Interviewer: What is the target, and where does the binder sit?

Designer: The target is a KaiC-like domain-containing protein from Haloarculaceae. The site is a mostly helical surface with both nonpolar and charged side chains, and a 75-residue minibinder lays its first two helices against it. Every structure and outcome here is a computed prediction, plausible but unconfirmed by measurement.

Interviewer: The target sequence is: MSSAGALDDIGDVSNVLVLGPSVDESVDTGCKRLLTAGDEEAVLVVSFMLSPKQWVDGWVERVGDLPEELVVVTTSDAFTQPGETEDDLPDPVTVEYLSSPGDLTGIGMVVSKYLERWHEADREMAVCFDSLTTLLQYGETHSIYRFLHLITTRISGADARAHFHLDPDTQDKQTVSTITSTFQAIARHTDSGWEVKRR

The starting binder is: MTLDDLFFYYMDVLNSGRDRKSRSEFRDLRRAFIDAFKALRARKRAEGLDPQEVDEDEYEEFMALVRPALDDFLA

The predicted pose of the binder on its target:
């Protein structure tokens, strides 16, 4: 019951690193708990593993009503199932396409676009980055570290809340440690639930 | 230099203006850089060029597009 309750200890921290296995129901429950912790009117998700429809269906199953605005950033290739189109998505959903998960400039441009738009409109906003695991497979590691520093600074400056997924079992300990040092709070999924550490 | 290097420079400039610059100054800077990134990325795609490789001529063209807003922002 209270396995995800520990995530409440994150409070008002802008940027959270979520450590847990890829494609896990408990991690997904934690993800949606973080995205609905406030009165968020607008949600942006960078989704490299799930198609927009898969992500939206997962939200409806776990949360119910969609936020007033939901932006799903995806790639134009293998993550879209045959027969799925934007026309199958509910009205509040907008899809943004990138050519590849390794397109740091493209990711940054899209994220910055919506951070600016929503901040100027005084909207409560939340961001989900799913996942750094995928990003590390496509991008140069030092560029990714610099990208993380810059984008988390922008997110904080916009008064947004964001969480970033990383599967620690797919990375060496040095990479996990370096990425961890960028974040104000760490939410680690364990067999017994969630452990939260604030810095 | 790479396209990501130009983007990181842009982000550094944005971050340097935090708590110092107006909404309109941020908007003007973002508009100039985003338009310049879109133009460069579209050219790379249309010509089948390496999306990350930015040569001297491309860099100079990029900077010419953003310089008015950049100079105002850094002033």
């Amino acid at each position: 019951m209270s396995s995800a309750g520990a995530l409440d200890d994150i409070g008002d921290v802008s940027n959270v690193l979520v450590l847990g296995p890829s494609v896990d129901e408990s991690v997904d429950t934690g993800c949606k708990r973080l995205l609905t912790a406030g009165d968020e009117e607008a949600v942006l998700v960078v989704s490299f593993m799930l198609s927009p429809k898969q992500w939206v269906d997962g939200w409806v199953e776990r949360v119910g009503d969609l936020p007033e605005e939901l932006v799903v950033v995806t790639t134009s290739d293998a993550f879209t199932q045959p027969g799925e189109t934007e026309d199958d998505l509910p009205d509040p959903v907008t899809v943004e396409y990138l050519s590849s998960p390794g397109d740091l400039t493209g990711i940054g441009m899209v994220v910055s676009k919506y951070l600016e738009r929503w901040h100027e409109a005084d909207r409560e906003m939340a961001v989900c980055f799913d996942s750094l695991t995928t990003l590390l497979q496509y991008g140069e590691t030092h560029s990714i570290y610099r990208f993380l520093h810059l984008i988390t600074t922008r997110i904080s400056g916009a008064d947004a809340r964001a969480h970033f997924h990383l599967d620690p079992d797919t990375q060496d300990k040095q990479t996990v440690s370096t990425i961890t040092s960028t974040f104000q709070a760490i939410a680690r999924h364990t067999d017994s639930g969630w452990e939260v550490k604030r810095r | 230099m790479t396209l990501d290097d130009l983007f990181f420079y842009y982000m550094d400039v944005l971050n340097s203006g935090r708590d110092r610059k107006s909404r309109s100054e941020f908007r003007d800077l973002r508009r100039a850089f985003i338009d310049a990134f879109k133009a460069l990325r579209a050219r790379k795609r249309a010509e089948g060029l390496d999306p990350q490789e930015v040569d001297e001529d491309e860099y100079e063209e990029f900077m010419a597009l953003v310089r008015p807003a950049l100079d105002d922002f850094l002033a």

What happens in the opening round, p.Asp4Asn/p.Arg27His?

Designer: Binder Asp4, in the first helix, hydrogen-bonds to the backbone and side chain of target Thr105. Binder Arg27, in the second, only grazes target Glu120. The variant is predicted to bind far more weakly. Asn4 rests against target Leu104 and still bonds to Thr105, but no longer to its backbone. That loss may matter, though the two changes cannot be separated.

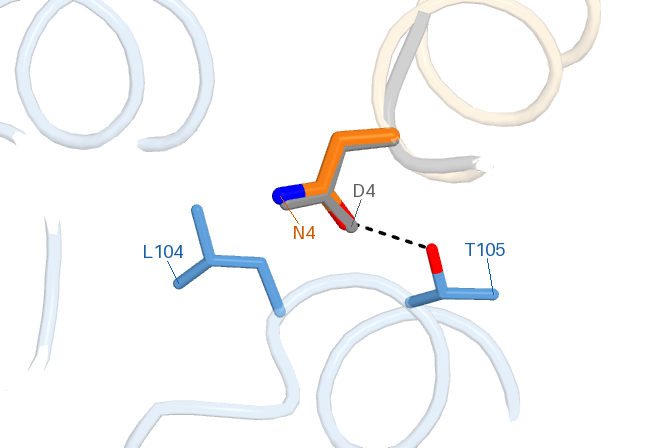
The p.Asp4Asn change, with the old side chain gray, the new one orange, and target Leu104 and Thr105 blue. Here and below, any dashes link polar atoms that lie close in one sampled model; a bond that most other predictions lack is treated as absent in the text.

Interviewer: What about p.Asp4Lys/p.Arg23Glu?

Designer: Along with Asp4's bonds to target Thr105, this involves binder Arg23, which forms a salt bridge from the second helix to target Asp122. It ranks far worse than the start. The binder docks differently, with its Lys4 against target Thr170 and its Glu23 near the like charges of target Asp57 and Glu84. Removing both polar attachments probably undermines the original arrangement.

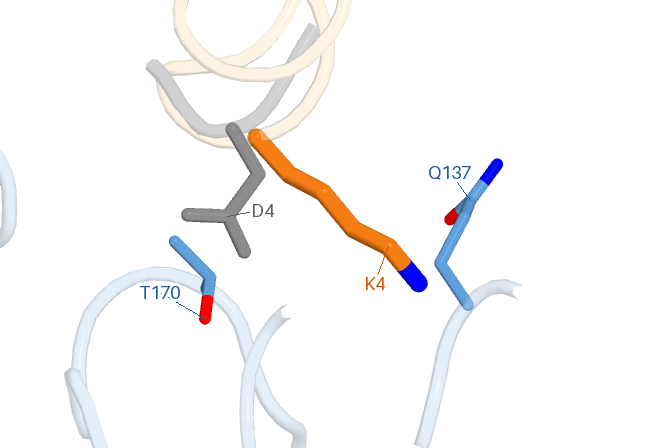
The p.Asp4Lys change near target Gln137 and Thr170, with the old binder laid onto the new pose.

Interviewer: And p.Arg23Glu by itself?

Designer: Replacing just the arginine that pairs with target Asp122 gives a poorer predicted binder. Glu23 finds no lasting partner, as one might expect of an acid facing an acidic patch. The drop is smaller than before, suggesting that p.Asp4Lys adds harm of its own.

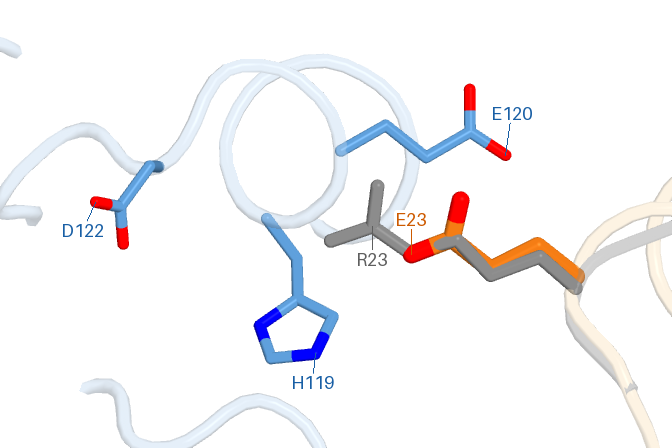
The p.Arg23Glu change beside target His119, Glu120 and Asp122.

Interviewer: How does p.Phe8Tyr/p.Leu14Lys fare?

Designer: In the binder's first helix, Phe8 nestles among target Ser143, Arg146, Phe147 and Leu150, while Leu14 lies against target Arg154. The pair is expected to hurt badly, and the binder cannot be reliably placed. A hydroxyl may be hard to bury at position 8, and lysine may repel the target arginine, but neither idea is tested separately.

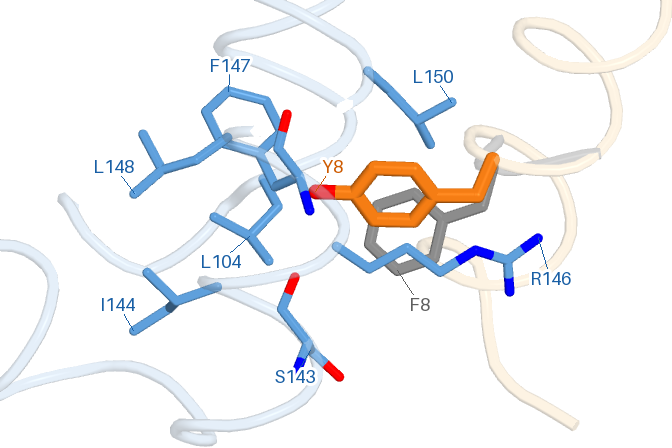
The p.Phe8Tyr change amid target Ser143, Arg146, Phe147 and Leu150, with the variant laid onto the earlier design's pose.

Interviewer: What does p.Phe7Leu/p.Phe37Leu do?

Designer: Binder Phe7 covers target Thr105, Gly108 and Met109, and binder Phe37 meets that methionine from the second helix. This round is predicted to destabilize the complex. Leu37 still touches Met109, while Leu7 exchanges it for target Phe147. Binder Arg45 also gains a hydrogen bond to target Ser99. The smaller side chains may cover this patch less well than the rings.

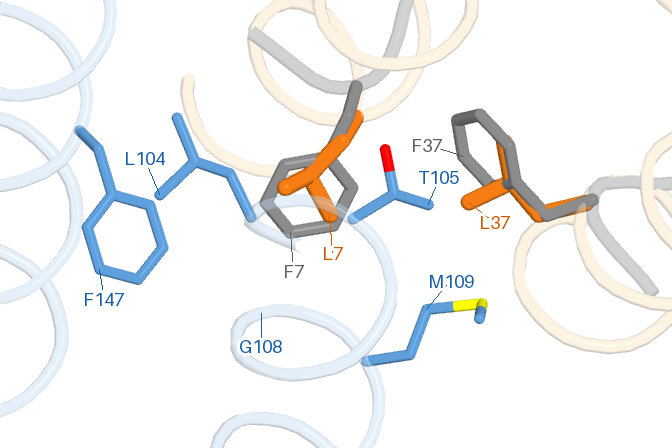
The p.Phe7Leu/p.Phe37Leu changes with target Thr105, Gly108, Met109 and Phe147.

Interviewer: And p.Leu3Ala/p.Met11Ser?

Designer: From the binder's first helix, Leu3 touches target Thr105, and Met11 reaches target Leu150, Ile151 and Arg154. The result is a much poorer predicted binder, with no dependable docking arrangement. Both changes strip away nonpolar surface, a likely cause, though their shares are unknown.

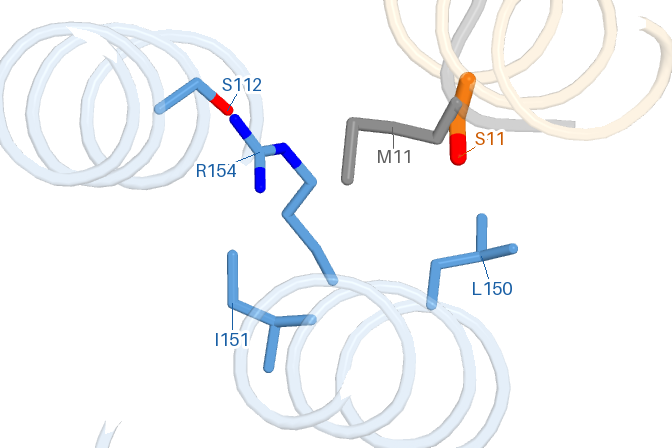
The p.Met11Ser change with target Ser112, Leu150, Ile151 and Arg154.

Interviewer: What comes of p.Asp12Glu/p.Phe26Gln?

Designer: Binder Asp12, in the first helix, forms a salt bridge with target Arg146. Binder Phe26, in the second, has no consistent target contact. This variant is predicted to bind more tightly and becomes the current lead. Glu12 keeps the bridge and also leans on target Leu150, plausibly through its extra methylene. Gln26 has no steady partner either, but a polar residue may suit that position, so either change could contribute.

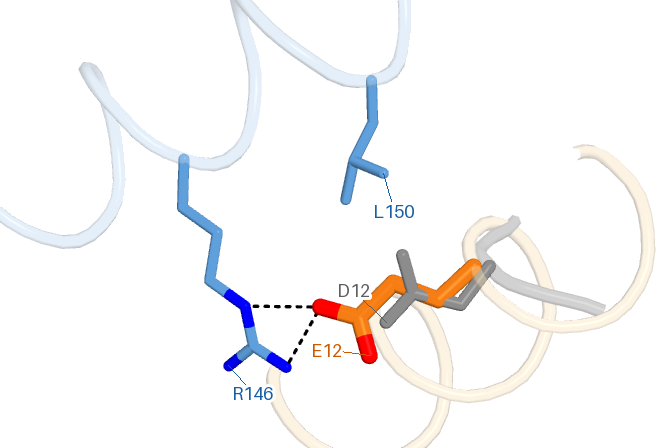
The p.Asp12Glu change beside target Arg146 and Leu150.

Interviewer: Starting from that lead, what about p.Phe7Lys/p.Leu14Tyr?

Designer: These replace the binder's ring over target Thr105, Gly108 and Met109 and its leucine against target Arg154. The design ranks far worse. It binds in another orientation in the model, where Lys7 bonds to the backbone of target Phe48 and touches target Met49. Tyr14 meets target Val23 and Asp24, hydrogen-bonding to the latter. The original patch probably accommodates a charge at position 7 poorly, but the tyrosine's role is unresolved.

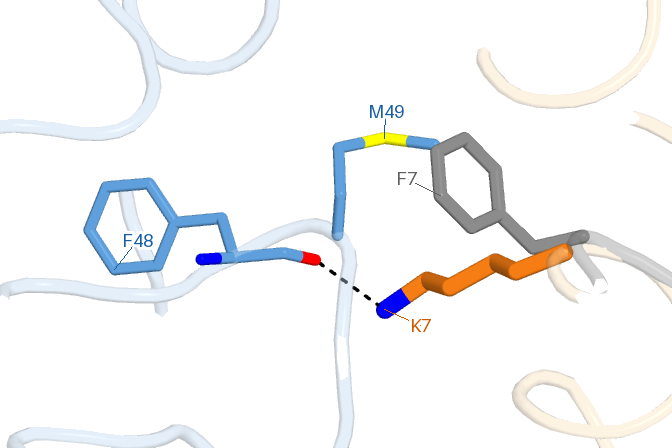
The p.Phe7Lys change near target Phe48 and Met49, with the old binder laid onto the new pose.

Interviewer: How about p.Met11Leu/p.Leu14Tyr?

Designer: Binder Met11 contacts target Leu150, Ile151 and Arg154, and binder Leu14 shares that arginine. Together the changes are expected to help, and both join the current lead. Leu11 keeps only Leu150, Tyr14 lies against Arg154, and binder Arg18 gains a hydrogen bond to the backbone of target Thr153. Aromatic rings often pair well with arginine, which could explain the gain, although neither change is isolated.

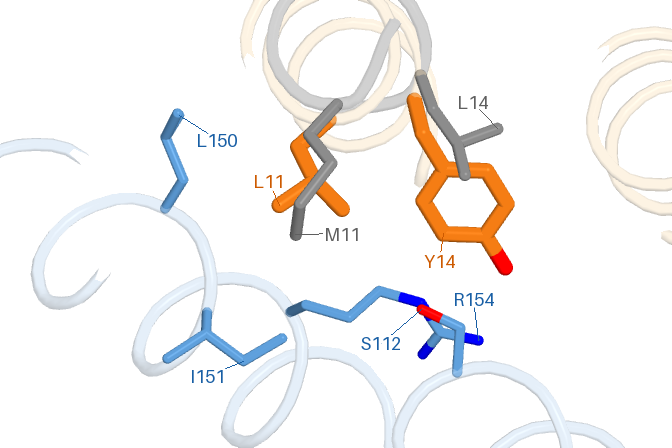
The p.Met11Leu/p.Leu14Tyr changes with target Leu150, Ile151 and Arg154.

Interviewer: What follows from p.Phe7Asp/p.Phe37Leu?

Designer: Both binder rings rest on target Met109, with Phe7 also spanning target Thr105 and Gly108. Predicted binding is far weaker, and no trustworthy placement emerges. The earlier round with leucine at both positions suffers less, so burying an acid is the likely extra cost, though the parent designs differ.

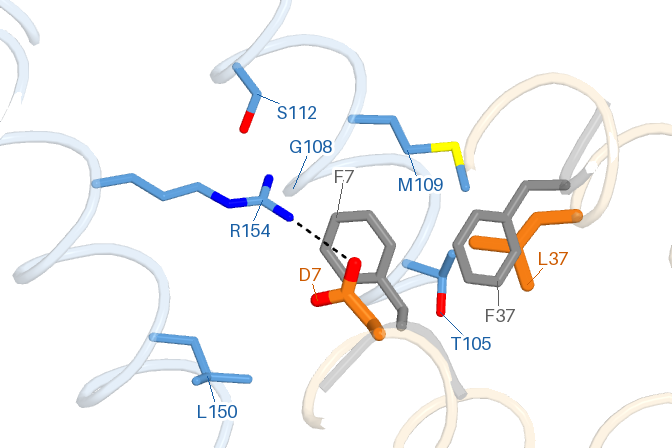
The p.Phe7Asp/p.Phe37Leu changes with target Thr105, Gly108 and Met109.

Interviewer: And p.Ile34Leu?

Designer: Binder Ile34, in the second helix, also touches target Met109. The variant ranks about the same, so the current lead keeps isoleucine. Leu34 preserves the contact, while binder Arg23 gains a hydrogen bond to target His119 and binder Lys38 loses touch with Met109. Either nonpolar shape appears to fit.

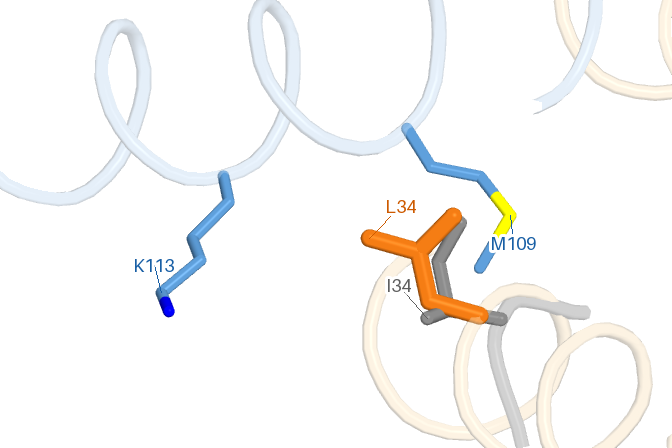
The p.Ile34Leu change beside target Met109 and Lys113.

Interviewer: What happens with p.Arg41Lys?

Designer: Binder Arg41, farther along the second helix, forms a salt bridge with target Asp103. The change is predicted to destabilize the complex greatly. Lys41 only brushes the aspartate. Since the charge is unchanged, arginine's longer reach and broad hydrogen-bonding group probably matter.

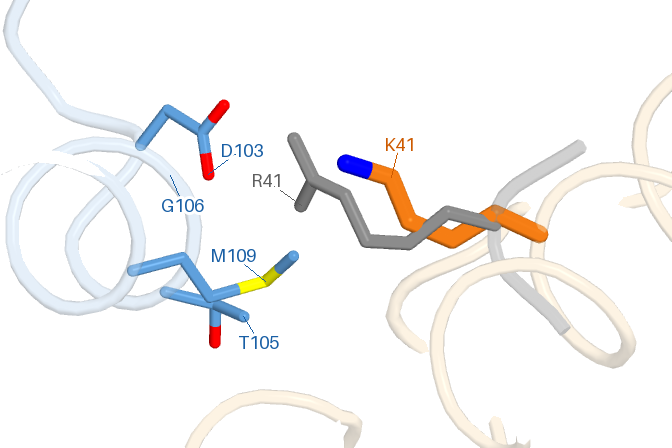
The p.Arg41Lys change with target Asp103, Thr105, Gly106 and Met109.

Interviewer: How does p.Asp4His/p.Asp5Lys compare?

Designer: In the current lead, Asp4 touches target Leu104 and bonds to target Thr105, while neighbouring Asp5 pairs with target Arg146. This round ranks far worse, and the binder shifts. His4 contacts target Asp103 and Leu104 and bonds to Thr105, but misses its backbone. Lys5 has no stable partner. The lost backbone bond and the reversed charge near Arg146 could each contribute.

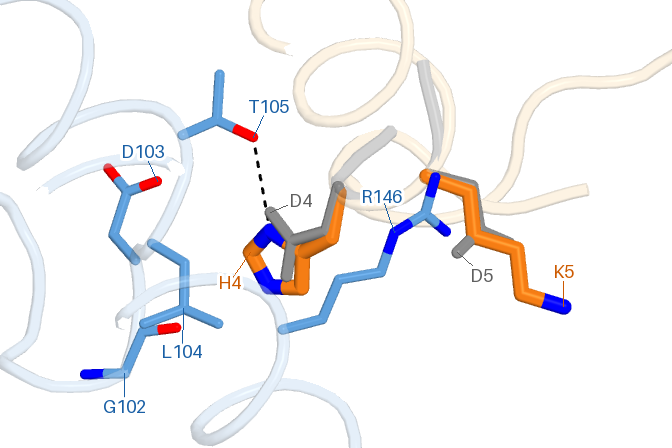
The p.Asp4His/p.Asp5Lys changes with target Asp103, Leu104, Thr105 and Arg146.

Interviewer: What about p.Arg30Asn?

Designer: Binder Arg30, in the second helix, lies against target Glu116 and forms a salt bridge with it. The variant is a better predicted binder and becomes the current lead. Asn30 hydrogen-bonds to target Glu116 and Arg154. Binder Tyr10 also gains a bond to Arg154, and binder Arg41 now touches target Met109. Meanwhile, binder Lys38 leaves Met109, and binder Arg18 loses its backbone bond to target Thr153. A short, neutral amide may suit a spot between opposite charges because it both donates and accepts hydrogen bonds.

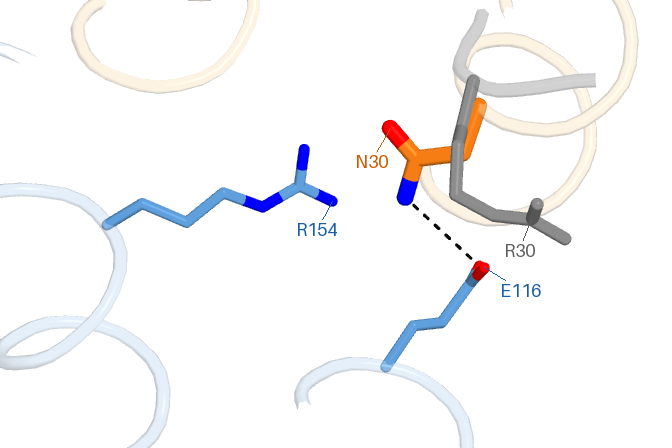
The p.Arg30Asn change with target Glu116 and Arg154.

Interviewer: And p.Phe7Trp/p.Arg23Tyr?

Designer: Binder Phe7 covers target Thr105, Gly108 and Met109, while binder Arg23 pairs with target Asp122 and bonds to the backbone of target Glu120. The variant is predicted to bind much more weakly. Trp7 keeps the ring's contacts and adds target Ser112. Tyr23 bonds to target Glu116 and touches target His119 and Glu120, but the salt bridge is gone. Binder Arg27, Asn30 and Arg31 gain contacts, while binder Asp4, Asp5 and Tyr10 lose theirs with target Leu104, Arg146 and Arg154, respectively. The missing bridge or the bulkier ring may outweigh the gains.

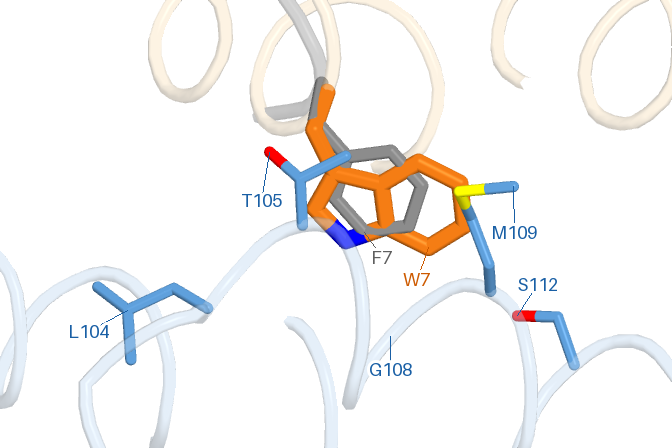
The p.Phe7Trp change with target Thr105, Gly108, Met109 and Ser112.

Interviewer: Which design is best overall?

Designer: The one carrying p.Met11Leu/p.Asp12Glu/p.Leu14Tyr/p.Phe26Gln/p.Arg30Asn. It ranks far better than the start, and its interface is predicted with confidence.

Its sequence is: MTLDDLFFYYLEVYNSGRDRKSRSEQRDLNRAFIDAFKALRARKRAEGLDPQEVDEDEYEEFMALVRPALDDFLA

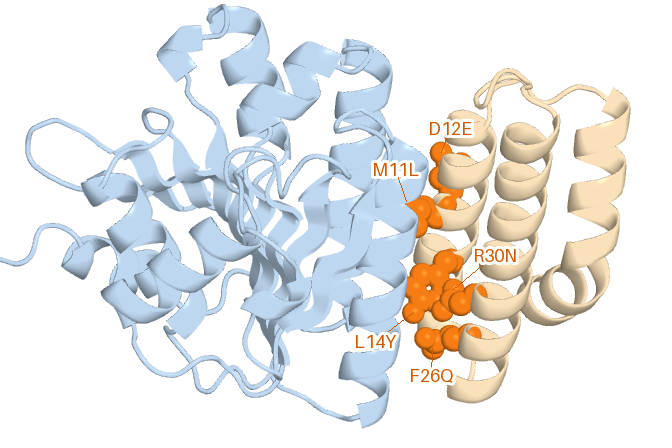
The whole final complex, with the target pale blue, the binder pale orange, and side chains that differ from the start as orange spheres.

Interviewer: What does this target want from a binder?

Designer: The predictions favor a nonpolar centre. Binder Phe7, Phe37 and either isoleucine or leucine at 34 gather around target Met109, while binder Phe8 and Leu11 meet target Leu150. Around that centre they favor well-matched polar groups on the binder: Arg41 for target Asp103, Arg23 for target Asp122, and Asn30 between target Glu116 and Arg154, each supported by a single change. Paired changes give less direct support to the phenylalanines and Leu11, and likewise to Asp4 at target Thr105, acids at 5 and 12 near target Arg146, and Tyr14 against target Arg154.

They disfavor lysine at binder position 41 and an acid at 23. With less certainty, they also argue against a charge at 7, a hydroxyl on the ring at 8, a small polar residue at 11, and replacing Asp4.